# Nanobody variants against Arabidopsis LIP1

The target was triacylglycerol lipase 1 (LIP1) from Arabidopsis thaliana.

Target sequence: SHLLHGSPVNSLCADLIHPANYSCTEHSIQTKDGYILALQRVASLGPRLQSGPPVLLQHGLFMAGDVWFLNSPKESLGFILADHGFDVWVGNVRGTRYSYGHVTLSDTDKEFWDWSWQDLAMYDLAEMIQYLYSISNSKIFLVGHSQGTIMSFAALTQPHVAEMVEAAALLCPISYLDHVTAPLVERMVFMHLDQMVVALGLHQINFRSDMLVKLVDSLCEGHMDCTDFLTSITGTNCCFNASKIEYYLDYEPHPSSVKNIRHLFQMIRKGTFAQYDYGYFKNLRTYGLSKPPEFILSHIPASLPMWMGYGGTDGLADVTDVEHTLAELPSSPELLYLEDYGHIDFVLGSSAKEDVYKHMIQFFRAKVKSSSW

Starting nanobody, numbered sequentially along the chain: EVQLLESGGGLVQPGGSLRLSCAASGFTFSSHWMDWVRQAPGKGPEWVSGIDDSGDWRYYADSVKGRFTISRDNSKNTLYLQMNSLRAEDTAVYYCAKEGYKHWGEFDHRGQGTLVTVSS

Structure prediction before any mutation:
């Protein structure tokens, strides 16, 4: 059967990376709270005798490590970084099909899905960074997209994590969601669909069910344009090849927890960058406070170099919210603003190599060269 | 034998401009990444800028970004550094450097250098 039921997929190395003639090895780590996370280590097979510094690629919501390799080697950030000599590491957070395991829990257990992006930041990302740091014996370069940037901002407020990071590049950076403009997202938040999903007893969002996959496939070929649907949940995307959507759907989307979606909806409704809000009494029991603790952007070290790329048509990482984030950061990141770029263009855009990745990689290489001397 | 010969240095006032050149021979220039490194009096060497073999990818230290432009002409085996809006702290001997197989952090050859002095 070609249909997925939330089980782990085949090896990312075998499916996308080896066929493109790149070196790739599969790795795993166990988080302190028991999740088994997959990582891939990718390098060019060219005549180079050694590789450059480690870079960790951290995907966003409903994505996984596959997103960095879905286009050709000339277009995909993961391949492009490998071609520039980086020691490329691909992270896959808990609940994605590559990281679907736990030491005691099954993906059918509700407890397996009892987490949100704060746990992804404090366990998954922090521990992946620690793992890379330990193996490479050098600070790592961090790339995040979307939810991967939420995780990055939160994790980098912790001094022990920030000390292991040489520089960060954040695509579609998010810490506040006050000004989300994606129409379907606004409607779902207004209608409290997150509460309704919980009332139905669901603990995960998994678009790969047999019925949902067939419905999406049918809608894409029939009366509903999948590009129009994508626009409704992310905003306009100028620059990815819409004819490849059916191919992308062989790999994405990946599952996430209902609690994570609820946490994101809290950010939209309340305008906060904070831990999960359980409500007054449970917050007191959990945090010792009636409101959840906030993540303080100014606690990120001012000395940490940061680069940010964001788009004028991004309906999730809205320009106004990005500006709010910039105002609270302790130092000024190097910025790339692309008026016509949308949320997905930064990872799947056919022009992104020239428009985005070239600038990011130039930033990273300059930091390596400057620190080496 | 690899040879790198820098030229174009001199005395210039703050805010002024200079263009440095580096004539390369003894290796296939068009196949190698190149860099500019500088050393101010009494200080250690400081990386300034780098460029890949095609000229398509260009890199700059924060201290010079926006003021300096690296370029190359593979048909003339020549590397360039255009320095604008010069400041007193840019005073240094500037060296052209050739990268080896390790593109990350090591140079296998450099030239004799050309002195740039920025003073009023």
């Amino acid at each position: 059967s070609h249909l997925l039921h939330g089980s782990p997929v085949n090896s990312l190395c075998a499916d996308l990376i080896h066929p493109a003639n790149y070196s790739c090895t599969e790795h795993s780590i166990q988080t302190k709270d028991g999740y088994i996370l997959a990582l891939q280590r990718v390098a060019s097979l060219g005549p180079r005798l050694q590789s450059g510094p480690p870079v960790l690629l951290q995907h966003g919501l409903f994505m996984a490590g596959d997103v960095w390799f879905l286009n050709s080697p000339k277009e995909s950030l993961g391949f492009i970084l490998a071609d520039h000599g980086f020691d490329v590491w691909v992270g896959n957070v808990r609940g994605t099909r590559y990281s679907y395991g736990h030491v005691t829990l099954s993906d059918t257990d509700k407890e397996f899905w009892d987490w949100s992006w704060q746990d992804l930041a404090m366990y998954d990302l922090a521990e992946m960074i620690q793992y890379l740091y330990s193996i490479s014996n050098s600070k790592i370069f961090l790339v995040g997209h979307s939810q991967g940037t939420i995780m990055s901002f939160a994790a980098l407020t912790q001094p022990h994590v920030a000390e292991m990071v040489e520089a960060a590049a954040l695509l579609c950076p998010i810490s506040y969601l006050d000004h989300v403009t994606a129409p379907l997202v606004e409607r779902m938040v207004f209608m409290h669909l997150d509460q309704m999903v919980v009332a139905l007893g669901l603990h995960q969002i998994n678009f790969r069910s047999d019925m949902l996959v067939k419905l999406v496939d049918s809608l894409c070929e029939g009366h509903m344009d999948c590009t129009d649907f994508l626009t409704s949940i992310t905003g306009t995307n100028c620059c990815f090849n819409a004819s490849k959507i059916e191919y992308y759907l062989d790999y994405e989307p990946h599952p996430s927890s209902v609690k994570n979606i609820r946490h994101l909806f809290q950010m939209i409704r309340k305008g906060t960058f904070a831990q999960y809000d359980y409500g007054y009494f449970k917050n007191l029991r959990t945090y010792g406070l009636s409101k959840p603790p906030e993540f303080i952007l100014s606690h990120i070290p001012a000395s940490l170099p940061m680069w940010m790329g964001y788009g004028g048509t991004d309906g999730l990482a809205d320009v106004t919210d990005v500006e709010h984030t910039l105002a609270e950061l302790p130092s000024s990141p190097e910025l790339l603003y692309l008026e016509d770029y949308g949320h997905i263009d930064f990872v799947l855009g056919s022009s992104a190599k020239e428009d985005v990745y070239k600038h990011m990689i130039q930033f990273f290489r300059a930091k390596v060269k400057s620190s080496s001397w | 034998e690899v040879q790198l010969l820098e030229s174009g240095g001199g005395l210039v006032q703050p805010g002024g401009s200079l263009r440095l050149s580096c004539a390369a021979s003894g290796f296939t220039f068009s196949s190698h990444w190149m860099d500019w490194v500088r050393q101010a009096p009494g200080k250690g060497p400081e990386w300034v800028s780098g460029i890949d073999d095609s000229g398509d990818w260009r890199y700059y230290a924060d201290s010079v970004k926006g003021r300096f432009t690296i370029s190359r002409d593979n048909s003339k085996n020549t590397l360039y550094l255009q320095m604008n809006s010069l400041r007193a702290e840019d005073t240094a001997v500037y060296y052209c450097a050739k990268e080896g197989y390790k593109h990350w952090g090591e140079f296998d050859h450099r030239g004799q250098g050309t002195l740039v002095t920025v003073s009023s």

All statements about binding rest on predictions, with structures and outcomes alike computed rather than measured.

## CDR1 and CDR2 near target R365 and Q362

The first mutant carried W33F in CDR1, where the tryptophan had rested against target H84 and R365. A slight predicted loss followed, and the starting design remained the parent sequence. F33 still touched H84 but no longer R365, and the binder shifted, giving up salt bridges to target K358 and E334. The smaller ring may have supported the original pose less well.

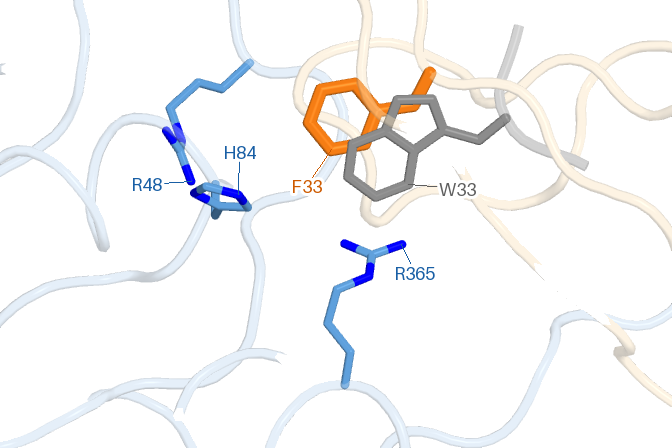
W33F beside target R48, H84 and R365, with the old side chain in gray, the new one in orange and target residues in blue. Each close-up shows one of several predicted models, with close polar atoms joined by dashes; the discussion ignores those that don't recur across predictions.

W33Y replaced the same tryptophan, against target H84 and R365, with tyrosine. This gave a large predicted gain, and the mutant became the parent sequence. Y33 packed only against R365, and binder D56 lost its salt bridge to target K358, so the contacts did not explain the gain. The contrast with phenylalanine suggested that the hydroxyl mattered, perhaps by giving the ring a polar edge suited to charged surroundings.

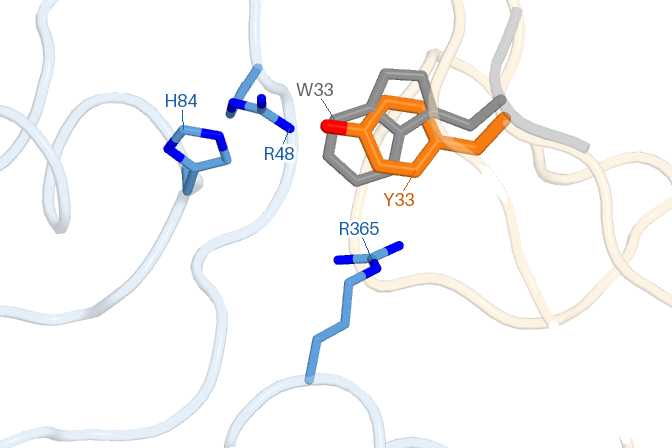
W33Y with target R48, H84 and R365.

In CDR2, R58H changed a residue whose backbone formed a hydrogen bond with target Q362. Predicted binding was essentially unchanged, and the mutation was not kept. H58 made the same bond, as might be expected of a contact that does not use the side chain.

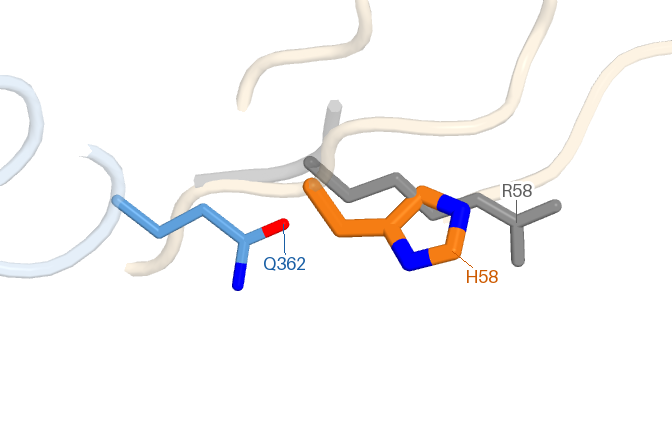
R58H next to target Q362.

Y33V exchanged the binder ring lying against target R365 for a short, branched side chain. The predicted loss was large, and the mutant could not be placed reliably on the target. Valine probably lacked the reach and flat face that an aromatic residue offers to an arginine.

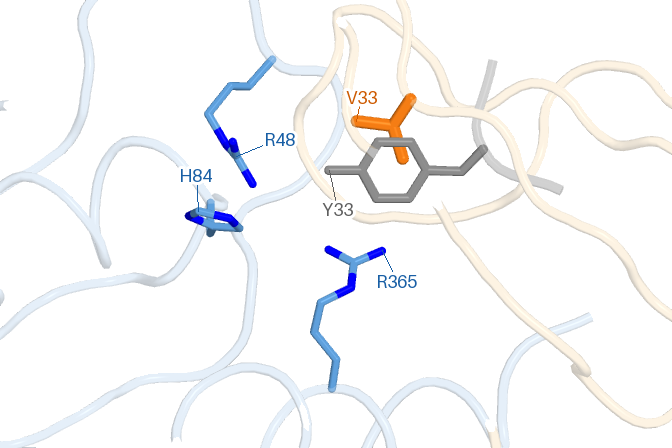
Y33V with target R48, H84 and R365.

## CDR3 and CDR2 along the target's basic helix

E99W, in CDR3, replaced a glutamate that formed salt bridges with target R365 and K369. It brought a large predicted loss, with no dependable binding pose. Removing the negative charge and adding a bulky ring between basic residues could both have contributed.

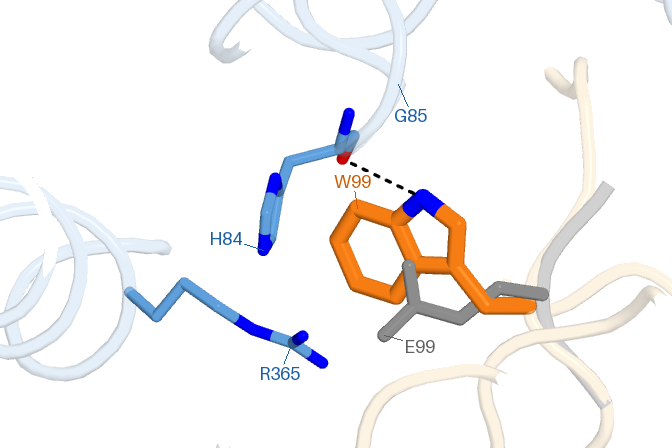
E99W with target H84, G85 and R365, the parent binder overlaid on the mutant pose.

The next mutation, Y59H, altered a CDR2 tyrosine that lay against target Q362 and R365. The result was a large predicted loss, and the binder's position became uncertain. The smaller, more polar histidine may have covered these long side chains poorly.

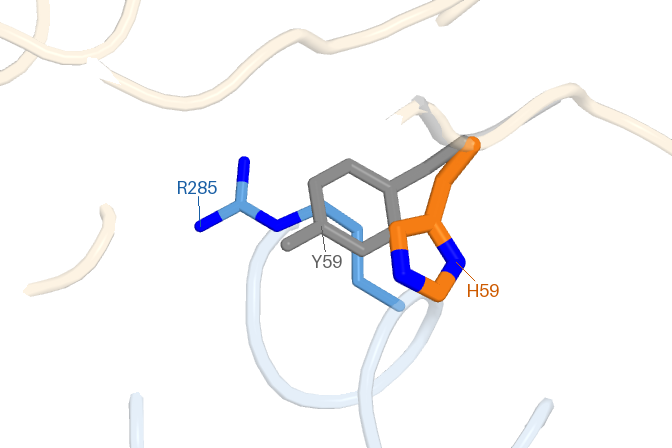
Y59H with target R285, the parent binder overlaid on the mutant pose.

R58N put a small, neutral amide at the binder position whose backbone bonded to target Q362. A predicted gain made this mutant the parent sequence. The backbone bond persisted, while binder D53 gained a salt bridge to target R48 and the backbone of binder G105 bonded to target K369. Binder H103 lost contact with R48. Shedding positive charge near a basic surface might have helped, but histidine had brought no gain, so asparagine's size or backbone preferences may also have mattered.

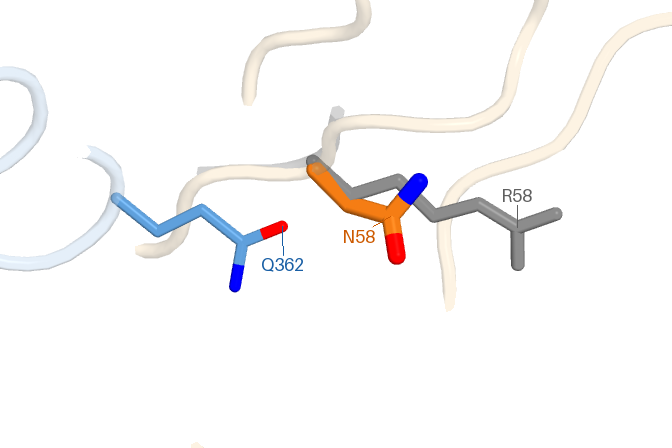
R58N next to target Q362.

## The patch around target H84 and its neighbors

A double mutant combined D35W and W57L. Binder D35 had formed a salt bridge with target K369, and W57 had covered target H84, K358 and I361. Together the mutations caused a large predicted loss and left no trustworthy model of the complex. A missing charge pair, crowding at position 35 or reduced packing at 57 could each have been responsible.

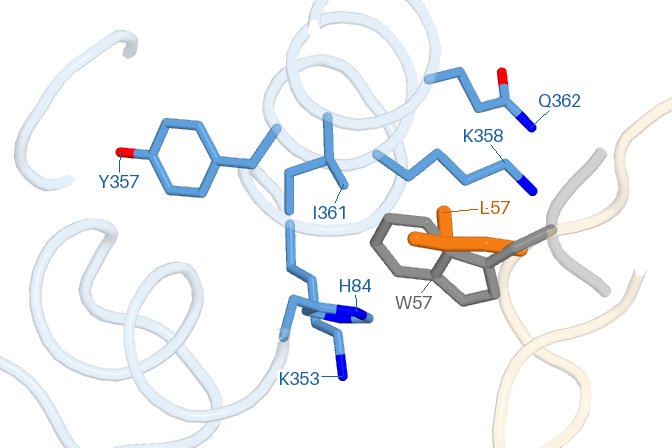
W57L among target H84, K353, Y357, K358, I361 and Q362.

W57T was paired with F107E, changing both that tryptophan and a CDR3 phenylalanine that touched target K369 and W373. This pair also produced a large predicted loss. T57 contacted only target Q362, while E107 stayed against W373 and formed a salt bridge with K369. The bonds gained with R58N disappeared, and binder K65 approached the like-charged target K367. The new salt bridge apparently could not offset these changes, although neither mutation could be blamed alone.

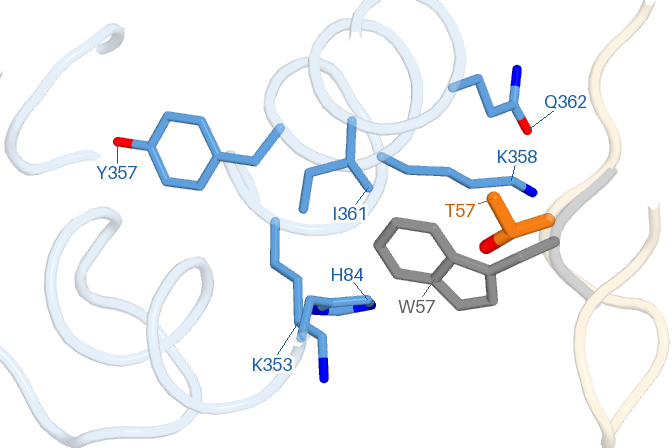
W57T among target H84, K353, Y357, K358, I361 and Q362.

Another mutant joined W57Y, over target H84, K358 and I361, with K102T, at a CDR3 lysine that only grazed target Q50. It showed a predicted gain, and both mutations entered the parent sequence. Y57 kept the tryptophan's contacts, added target Q362 and hydrogen-bonded to H84, while T102 settled against target L49. The backbone of binder S31 bonded to target R48, although binder E99 lost its bridge to R365 and G105 its bond to K369. A polar aromatic at 57 and one less lysine near R48 were both plausible benefits, but their effects were not separated.

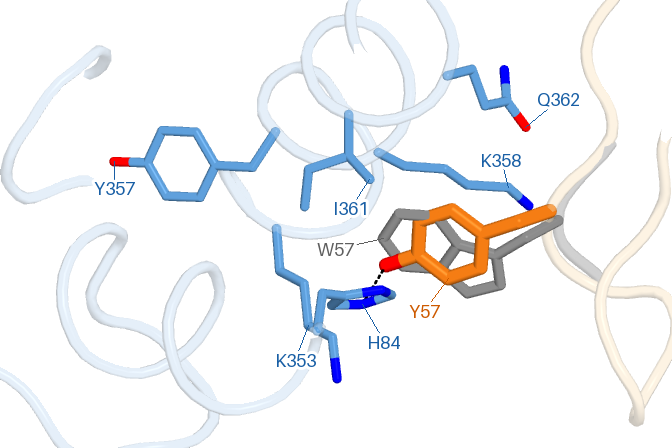
W57Y among target H84, K353, Y357, K358, I361 and Q362.

## CDR3 at the target loop around R48

S31D and H103L were introduced together. The backbone of binder S31 had bonded to target R48, while H103 had touched target R48, H84 and G85 and made a backbone hydrogen bond to R365. The outcome was a predicted loss. D31 found no stable partner, L103 touched only target Q50, and binder D53 lost its salt bridge to R48. Either mutation may have disturbed the arrangement around that arginine.

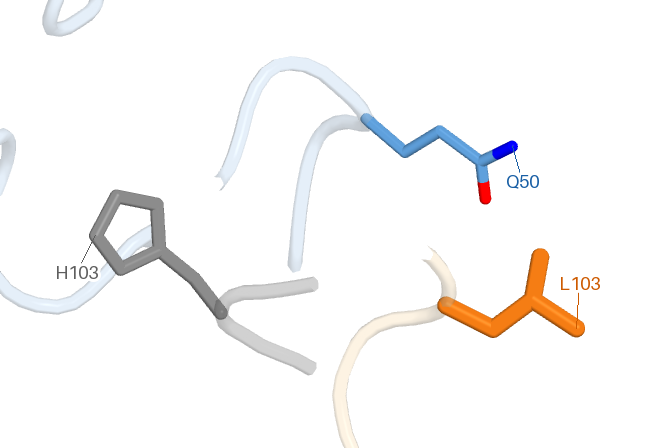
H103L with target Q50, the parent binder overlaid on the mutant pose.

H103F alone replaced the histidine that lay against target R48, H84 and G85. The prediction pointed to a loss, though with some doubt, and the parent sequence was retained. F103 kept the H84 and G85 contacts and the backbone bond to target R365, but touched L49 in place of R48. Binder S31 and D53 lost their bonds to R48, while Y101 gained one. As with leucine, a nonpolar side chain may have suited this polar network less well.

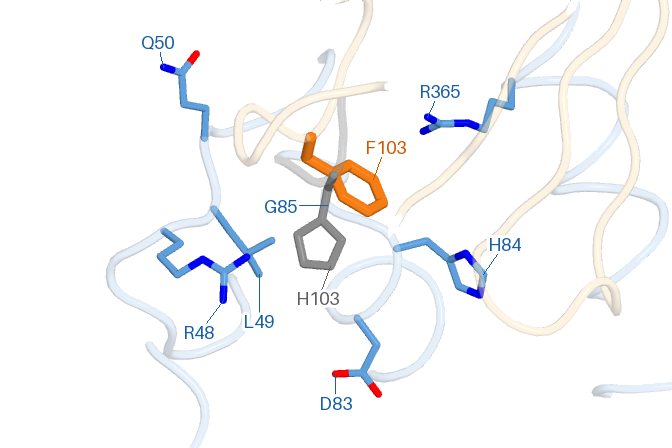
H103F with target R48, L49, Q50, D83, H84, G85 and R365.

The same H103F mutation was then combined with Y57Q, which removed the binder ring that bonded to target H84 and contacted K358, I361 and Q362. A large predicted loss resulted, and no reliable pose emerged. Because H103F alone had been milder, losing the aromatic ring at 57 probably contributed, in line with the mutants carrying leucine or threonine there.

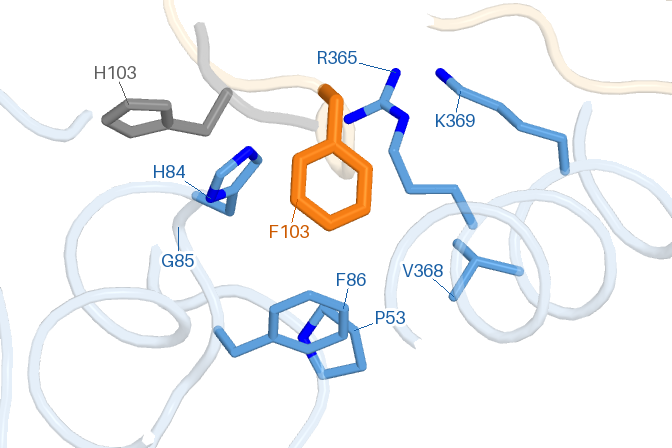
H103F in the double mutant, with target P53, H84, G85, F86, R365, V368 and K369.

## The contact with target W373

F107M substituted a flexible methionine for the binder ring resting on target W373. It yielded a slight predicted gain and was carried forward. M107 kept that contact, binder E99 regained its bridge to target R365, and binder Y33 and W47 reached target L49 and S370, respectively. Binder H103, however, lost its packing. Methionine may have let the interface adjust while preserving a hydrophobic contact.

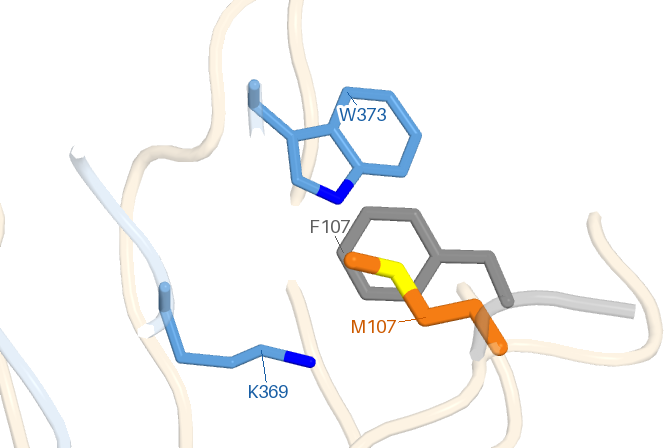
F107M beside target K369 and W373.

## The interface as a whole

The best design overall carried W33Y, W57Y, R58N, K102T and F107M. It showed a large predicted gain over the start, with a confidently modelled interface.

Final sequence: EVQLLESGGGLVQPGGSLRLSCAASGFTFSSHYMDWVRQAPGKGPEWVSGIDDSGDYNYYADSVKGRFTISRDNSKNTLYLQMNSLRAEDTAVYYCAKEGYTHWGEMDHRGQGTLVTVSS

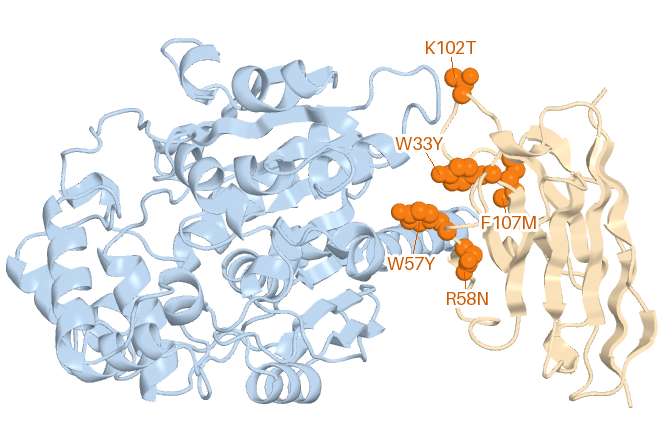
The final complex, with the target in pale blue, the binder in pale orange and side chains that differ from the start as orange spheres.

The predictions favored a binder that met the target's basic helix with aromatic and acidic side chains. Tyrosines at binder positions 33, 57 and 59 covered the stretch from target K358 to A366, while binder D35 and E99 paired with target K369, and E99 also with R365. Asparagine was preferred at binder position 58, although its contact ran through the backbone.

At the target loop from R48 to P53, the favored design used binder D53 for a salt bridge, Y101 and T102 for backbone hydrogen bonds, and W104, which was never varied, for broad packing. Target W373 was met by hydrophobic binder residues V37, P45, W47 and M107.

The predictions argued against valine at binder position 33, histidine at 59 and tryptophan in place of E99. On less direct or less certain evidence, they also disfavored nonaromatic residues at 57, a bulky ring at 35, acids at 31 or 107, and nonpolar replacements for H103.